Substitutions in a nanobody against an FMN-dependent dehydrogenase

The target, an FMN-dependent dehydrogenase or possibly one domain of it: MPSFRVIVSVGRLRPGVAAQSVETAAAEAAAELTVVEATGVDAVAGEARLTVRFLADGAEEALRIAEHTVAGVQRCAEVGRWQLTERVGGRWFRRA

The starting binder, a 112-residue nanobody (VHH): EVQLVESGGGLVQAGGSLRLSCVASGISIEDYVLAWYRQPPGNERDWVATIWGDLTFYADSVKGRFTVSRDNAKNTLYLQMNSLEPEDTATYYCWDFDGSIWGQGTLVTVSS

The predicted pose of the binder on its target:
């Protein structure tokens, strides 16, 4: 089964929300629909970015899962840009 | 209005320490993604550190030497810089990701 990542730029936390809770919420949202392989938060050029890696049967299903995951993040924090990538041959290719 | 004001820069010898401050007004820094950047003379701004809630992230060049933190009661972001090297010479800026707001900067000069 192919592996995908949704990568979400995150911003202002909702009042009373810990940043760790946002990562958990994202993982839980994705887990409602598929197998979550990994999550992480890092900073890229100063922006905080949340990554959820998951399994899907193709880009169409992966996009639905990514949108569901982003909605989970949006309940907890501001969401900027996000993207979907697929792992092919050890490399990542943007699908959305 | 949102304002960020950096302070604490100065001249320091290599191996020394400085603590920079960034006082915010118009936002509560507790919830925001905040960062330190620096601009060495004649170069572009480089990312230094980011804080998001209780999570902190550092550029490889400063890991283990610099610490970002905040004091929510004072609405102030800090950058503790230890083991300073001449390559750390730069104007240091704080930055608010959500509002795309920069401070005016504070100059740090590290001498040999």
């Amino acid at each position: 089964m192919p592996s995908f990542r949704v990568i979400v730029s995150v911003g202002r936390l909702r009042p009373g929300v810990a940043a760790q809770s946002v990562e958990t919420a994202a993982a839980e949202a994705a887990a409602e629909l598929t197998v979550v392989e990994a999550t992480g938060v890092d900073a890229v050029a100063g922006e905080a970015r949340l990554t959820v890696r998951f399994l899907a049967d193709g880009a169409e299903e992966a996009l639905r899962i990514a949108e569901h995951t982003v909605a989970g993040v949006q309940r907890c924090a501001e969401v900027g840009r996000w993207q979907l990538t697929e792992r092919v041959g050890g490399r990542w290719f943007r699908r959305a | 209005e949102v304002q960020l004001v950096e302070s604490g820069g100065g001249l320091v010898q290599a191996g020394g320490s400085l603590r920079l401050s960034c006082v915010a007004s118009g936002i509560s820094i507790e919830d925001y993604v905040l960062a330190w950047y620096r601009q060495p003379p004649g170069n572009e701004r480089d990312w230094v550190a980011t804080i998001w809630g209780d999570l902190t992230f550092y550029a490889d060049s400063v890991k283990g030497r610099f610490t970002v933190s905040r004091d929510n009661a004072k609405n102030t972001l800090y950058l503790q810089m230890n083991s300073l090297e001449p390559e750390d010479t730069a104007t240091y800026y704080c930055w608010d990701f959500d509002g795309s707001i920069w401070g005016q900067g504070t100059l740090v000069t590290v001498s040999s």

The site on the target comprised a stretch running from strand residues S9–R12 through the loop L13–V17, helical residues A19, Q20 and V22, the strand and loop segment from V41 to A48, and strand residues E78 and G80. Numbering is sequential along each chain and follows no antibody scheme. All structures and binding outcomes here were predicted by computer, not measured. Each candidate was built on and compared with the parent, the best design up to that point.

1. The takeaway for V33W, in CDR1, was that predicted binding deteriorated sharply. The binder's V33 had rested against target G11 and A48, whereas the tryptophan variant could not be placed on the target with confidence. The large indole probably overfilled a space suited to a compact side chain.

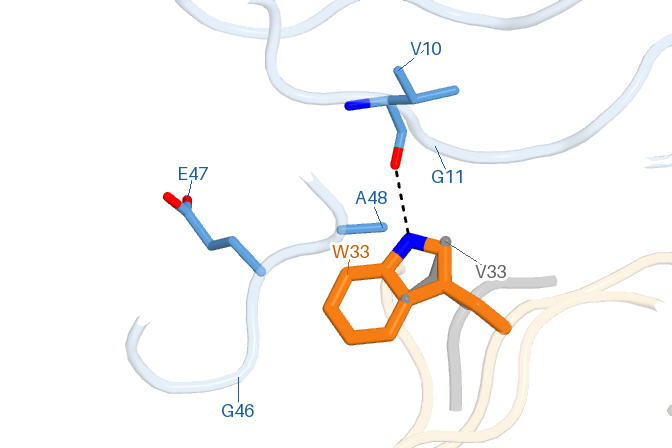
V33W near target G11 and A48, with the old side chain gray, the new one orange and target residues blue. Each close-up shows one of several predicted models, with close polar atoms joined by dashes; the description keeps to bonds found in a majority of the models.

2. In the computational screen, V33F with the CDR2 substitutions W52M and L55Y was predicted to weaken binding greatly. The binder's W52 had nestled among target V10, L13, A19, V22, V41 and A48 and hydrogen-bonded to the G11 backbone, while L55 had touched A19 and V41. No reliable binding arrangement emerged, and the three changes could not be judged separately.

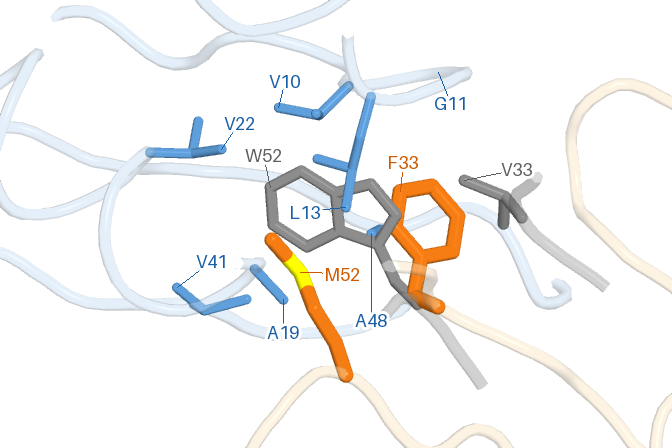
W52M and V33F with target V10, G11, L13, A19, V22, V41 and A48.

3. When it came to Y32W, in CDR1, modelled binding got better. The tyrosine had both lain against and hydrogen-bonded to target R12; tryptophan kept only the packing. Its broader ring may have offered the arginine a better surface. Nearby, the binder's F97 shifted from target G11 to G46, and V33 lost touch with A48. This candidate became the parent.

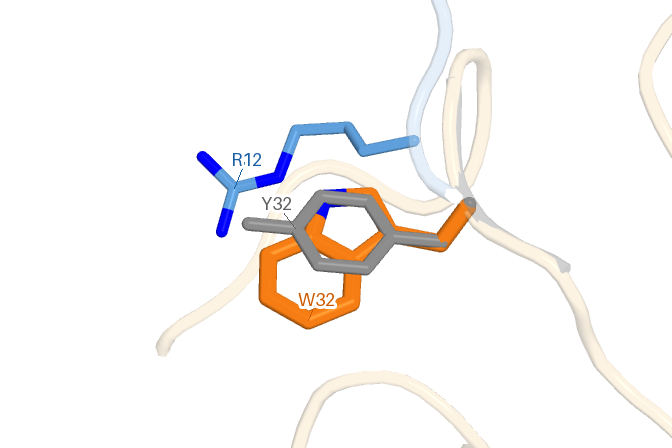
Y32W beside target R12.

4. With D31Y and V33Y in CDR1 and F97H in CDR3, interaction with the target was predicted to be disfavoured. The binder's Y31 reached target P15 and G16, Y33 left G11 to hydrogen-bond with the G46 and A48 backbones, and H97 traded packing for a hydrogen bond to E47. Framework Y37 lost its bond to the target's A45 backbone. The new polar contacts may not have repaid what was displaced.

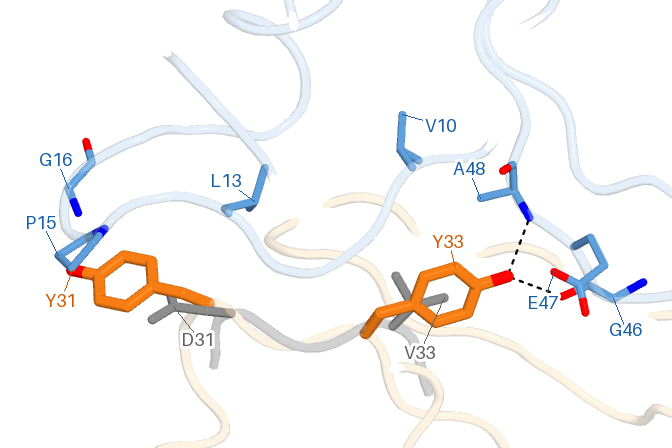
D31Y and V33Y with target L13, P15, G16, G46 and A48.

5. For W52F, the upshot was a steep fall in predicted binding. Phenylalanine still touched target V10, L13 and A19 and picked up A48, but it no longer reached V22 or V41. Lacking the indole NH, it also gave up the hydrogen bond to the G11 backbone. In this parent, the smaller ring seemed to fill the hydrophobic patch less well.

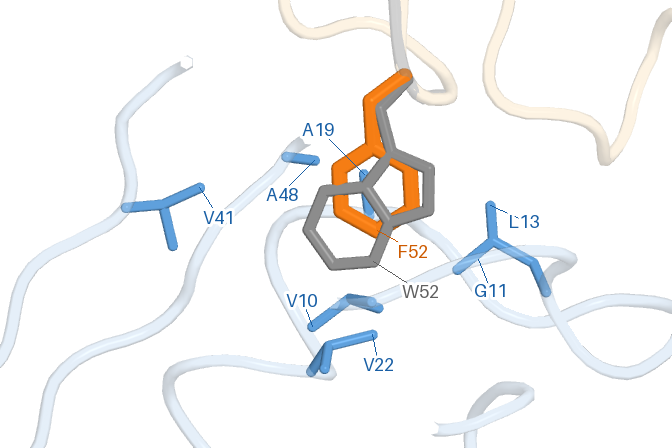
W52F among target V10, G11, L13, A19, V22, V41 and A48.

6. D31Y alone was predicted to strengthen binding. The binder kept its backbone-to-backbone hydrogen bond with target L13, while the tyrosine extended over P15 and G16 and hydrogen-bonded to the G16 backbone. The binder's D98 also formed a salt bridge with target R12. Rings pack well against proline, which may have helped. The loss in candidate 4 therefore probably involved its other substitutions. The new parent carried Y31 and W32.

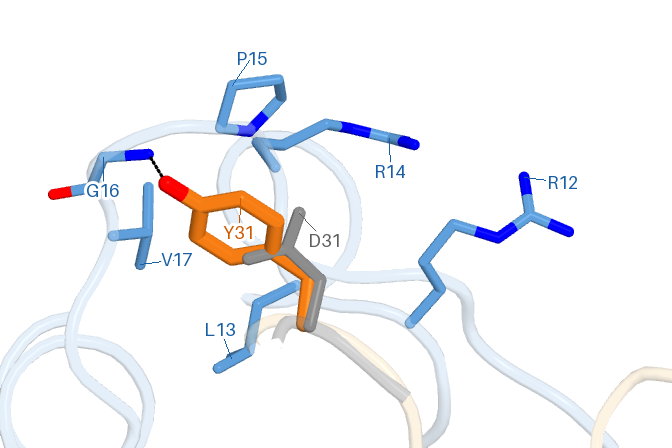
D31Y along the target segment from R12 to V17.

7. As for L55A, computed binding got worse. The binder's leucine had covered target A19, Q20 and V41, whereas alanine only grazed A19. Shortening the side chain probably left the edge of the hydrophobic patch uncovered.

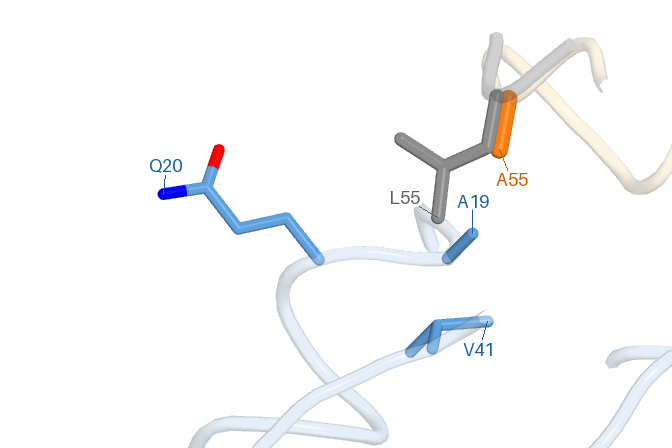
L55A near target A19, Q20 and V41.

8. Under Y31L, G53P and D98E together, the interaction was expected to be strongly disfavoured. The binder's L31 lost the contacts with target G16 and the packing on L13, while E98 kept the aspartate's kinds of contact with R12. In CDR2, P53 pressed against target L13, which glycine had only brushed. Proline may have strained the loop, though no candidate tested it alone.

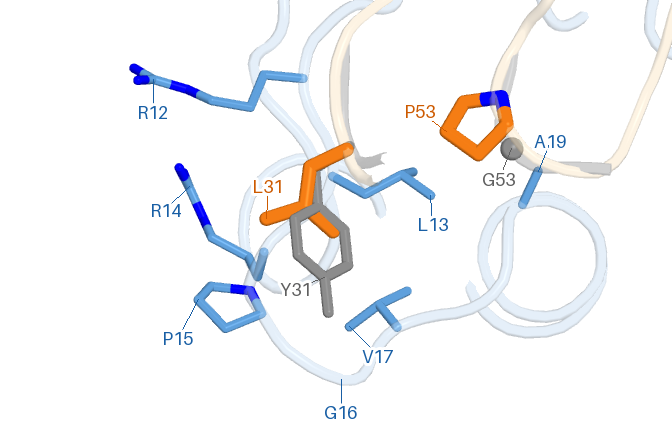
Y31L and G53P with target L13, P15, G16 and A19.

9. The takeaway for W52F, now on the parent carrying Y31, was again a sharp deterioration in predicted binding. As before, the smaller ring gained target A48 but lost V22, V41 and the hydrogen bond to G11. The tyrosine at binder position 31 did not make up for this.

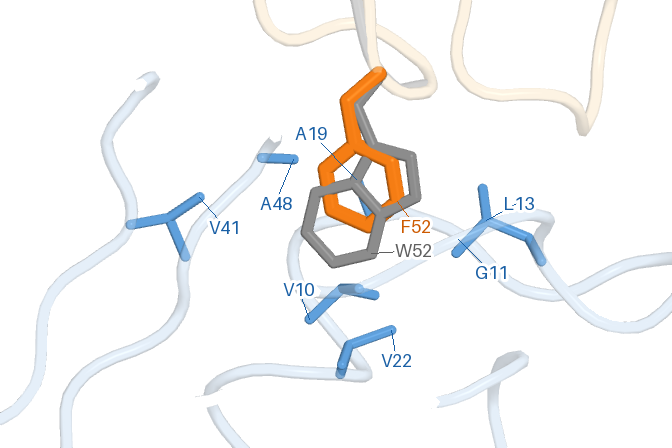
W52F with target V10, G11, L13, A19, V22, V41 and A48.

10. In the screen, F97Y was predicted to leave binding about unchanged. The binder's ring stayed against target E47 but exchanged G46 for V10 and G11, and the salt bridge from D98 to target R12 disappeared. The added hydroxyl seemed tolerated without bringing a net gain, and the parent was retained.

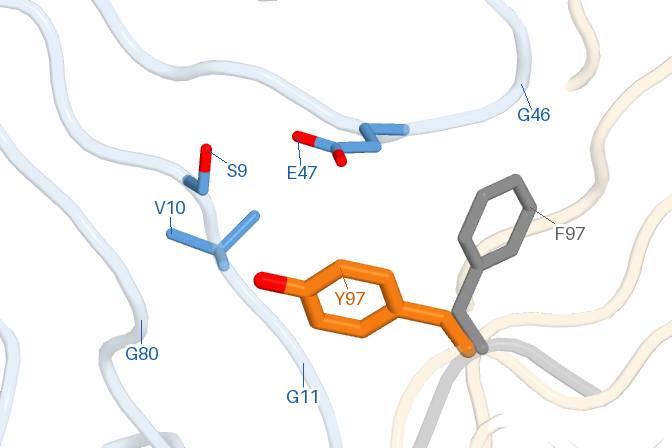
F97Y near target V10, G11, G46 and E47.

11. When it came to F57Y, in CDR2, modelled binding got worse. Both rings lay on target V41, D42 and A43, and the hydroxyl found no hydrogen-bond partner there. The binder's F97 shifted and D98 lost its salt bridge, but similar changes had been tolerated in candidate 10. The contacts did not clearly explain the loss.

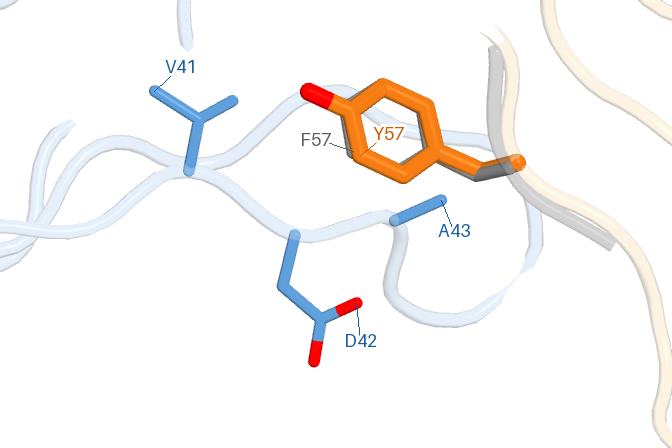
F57Y against target V41, D42 and A43.

12. With T50L, in CDR2, the interaction was predicted to be essentially unaffected. The binder's threonine had hydrogen-bonded to the target's G46 backbone; leucine instead packed against A43, G46, E47 and A48. Wider nonpolar contact appeared to offset the missing bond, and the parent stayed as it was.

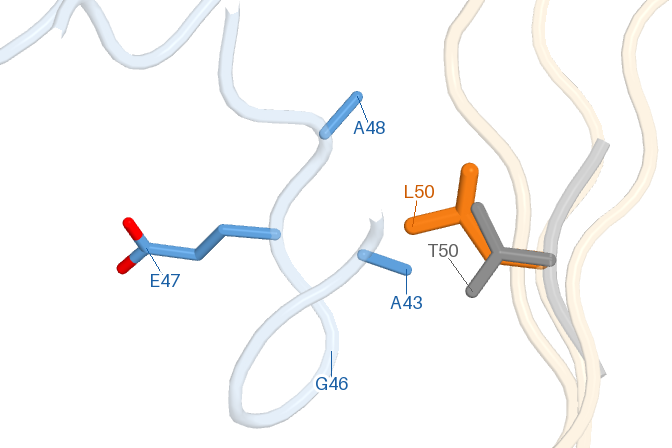
T50L beside target A43, G46, E47 and A48.

13. For Y31H, W52D and D98G combined, predicted binding deteriorated severely. The variant had no dependable placement on the target. It lacked the tyrosine that had covered target P15 and the carboxylate that had paired with R12, and it put a charge where tryptophan had met the hydrophobic patch. Burying that charge was plausibly costly, but its share was not isolated.

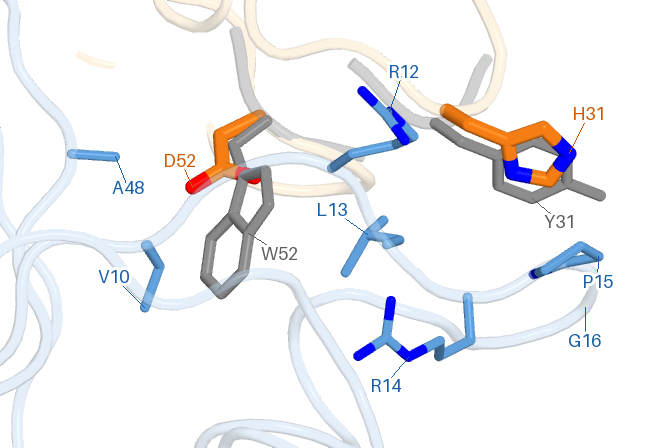
W52D and Y31H laid onto the parent's pose, with target V10, L13, P15, G16 and A48.

14. W52V was predicted to weaken binding. Of the tryptophan's target partners, valine retained only L13, and the binder's L55 also lost V41. Poorer coverage of the patch was a likely cause, although the contacts did not explain why the drop was milder than with phenylalanine.

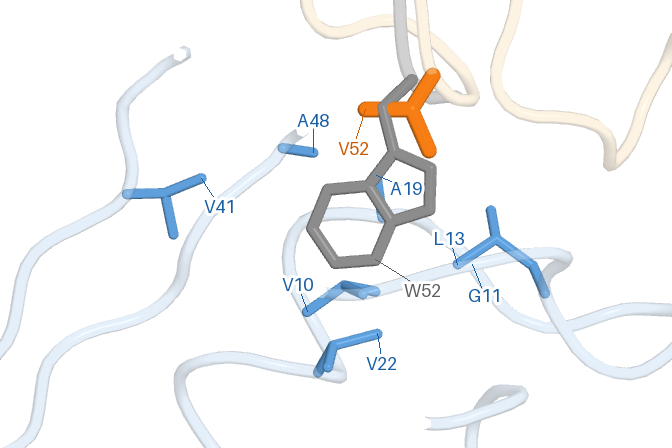
W52V with target V10, G11, L13, A19, V22, V41 and A48.

15. As for Y31L alone, computed binding stayed about where it was. The binder's leucine kept the backbone bond to target L13 and the packing on L13 and P15, losing only the G16 contacts. Covering P15 thus seemed to matter more than aromaticity or bonding to G16, and candidate 8 had probably suffered from G53P, D98E or the combination. The parent kept Y31.

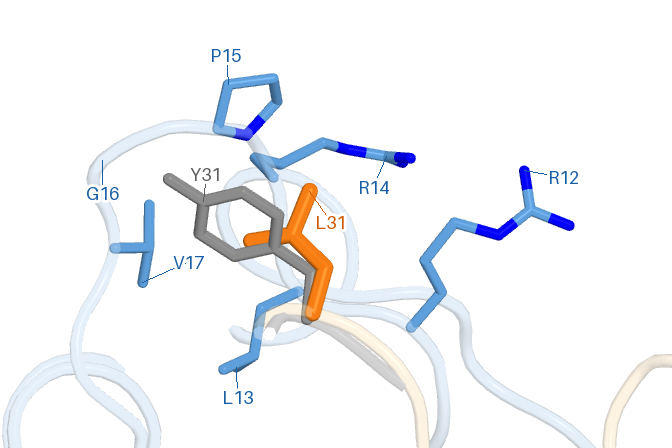
Y31L along the target segment from R12 to V17.

16. Under Y31N, W52L and the CDR3 substitution S100A, the interaction was expected to be heavily disfavoured. The binder's N31 held on to target L13 but not P15 or G16, and L52 gained A48 while losing V22, V41 and the G11 hydrogen bond. Position 100 made no lasting target contact with either side chain, so the losses at 31 and 52 were the likelier causes.

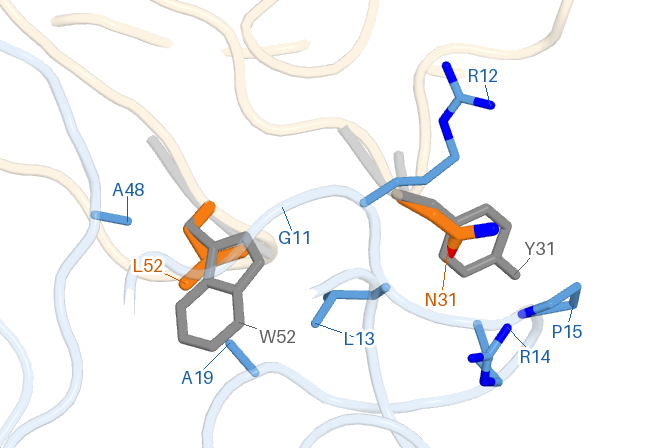
W52L and Y31N with target G11, L13, P15, A19 and A48.

17. The takeaway for Y31S, V33R and F97W was a large decline in predicted binding. The binder's S31 fell short of target P15 and G16. R33 left G11, packed on E47 and A48, and hydrogen-bonded to the V10 and A48 backbones, while W97 moved to V10, G11 and G80. D98 lost its salt bridge. Crowding by the two larger residues may have compounded the loss of P15.

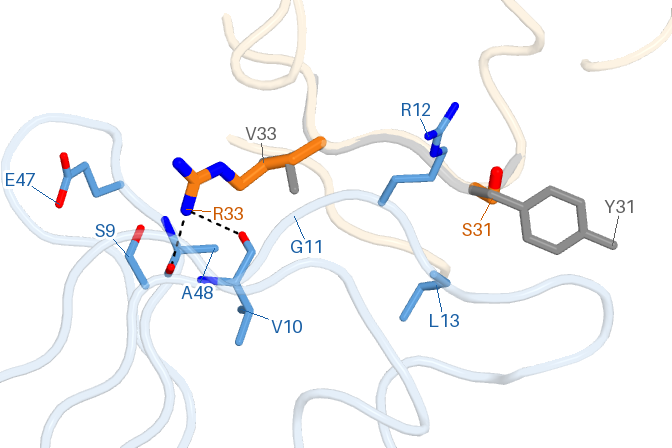
Y31S and V33R with target V10, G11, L13, E47 and A48.

18. In the screen, D98W was predicted to leave binding much the same. The binder's tryptophan abandoned target R12, hydrogen-bonded to the V10 backbone and spread across V10, G11, E78, V79 and G80. Hydrogen bonds to the target's A45–G46 loop were also rearranged. The new surface apparently balanced the lost charge pair, and the parent was retained.

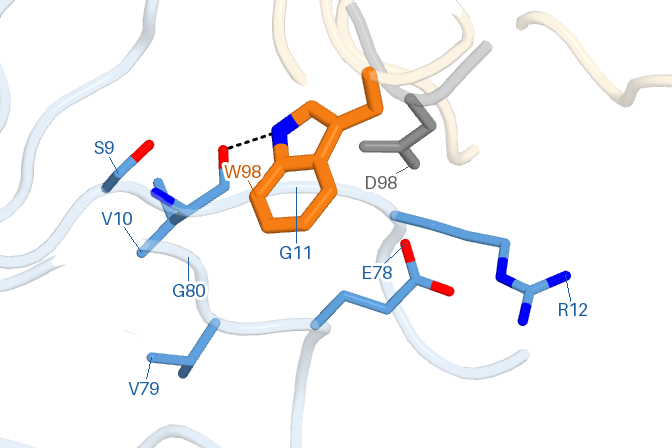
D98W near target V10, G11, R12, E78, V79 and G80.

19. When it came to W32K, W52F and F97Y together, modelled binding got better. The binder's K32 packed against target R12 despite their like charges. F52 touched V10, L13, A19, A48 and, unlike in its earlier appearances, V41, while Y97 lay on G11 and E47. The binder's V33 regained A48 and W95 reached G46, although D98 lost its salt bridge and W47 lost A45. Since W52F alone had been strongly unfavourable and F97Y neutral, the substitutions probably depended on one another, perhaps through a slightly different seating of the nanobody. None could be credited individually, and all three were carried forward.

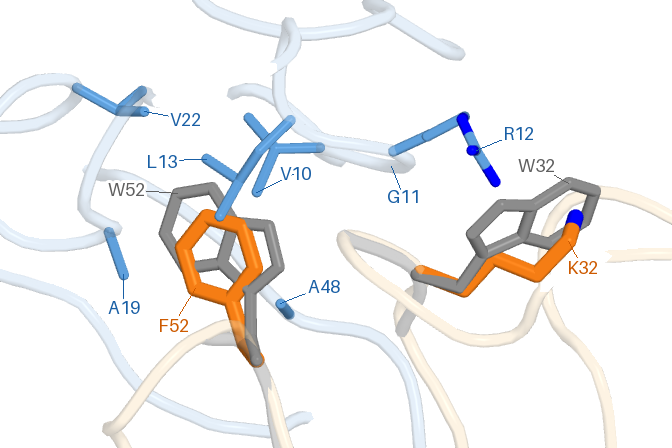
W52F and W32K with target V10, G11, R12, L13, A19, V22 and A48.

Candidate 19 was the best design overall, differing from the start by D31Y, Y32K, W52F and F97Y. Its interface was modelled with confidence, and its predicted binding was far better than that of the starting nanobody.

The final sequence: EVQLVESGGGLVQAGGSLRLSCVASGISIEYKVLAWYRQPPGNERDWVATIFGDLTFYADSVKGRFTVSRDNAKNTLYLQMNSLEPEDTATYYCWDYDGSIWGQGTLVTVSS

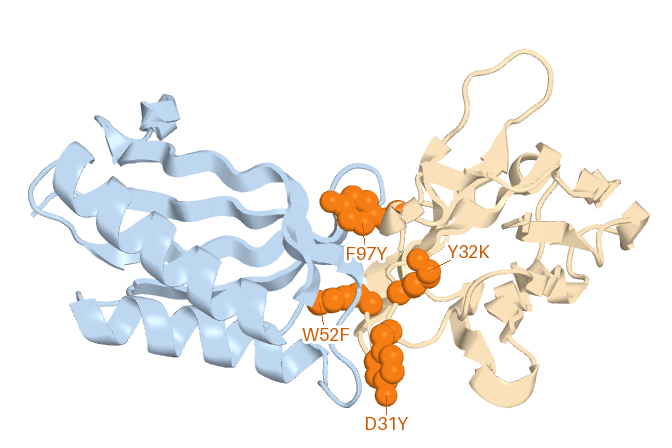
The final complex, with the target pale blue, the binder pale orange and the side chains that differ from the start shown as orange spheres.

The predictions favoured a binder that covered the target's hydrophobic patch at V10, L13, A19, V41 and A48. That called for an aromatic residue at binder position 52: tryptophan in the earlier parents, or phenylalanine when accompanied by K32 and Y97. Beside it, leucine was preferred to alanine at 55, and phenylalanine to tyrosine at 57. At 31, tyrosine or leucine served to reach target P15 while the backbone bonded to L13. A compact valine suited 33, and phenylalanine or tyrosine suited 97.

Target R12 was held by packing from binder residues 32 and 98 and by hydrogen bonds involving the backbone at S28, E30 and D98; a salt bridge appeared dispensable. The binder's Y37, W47 and T50 held the segment from A43 to G46, with leucine tolerated at 50. The predictions argued against bulky residues at 33 and small or charged ones at 52, and against assuming that a substitution would behave the same way once its neighbours had changed.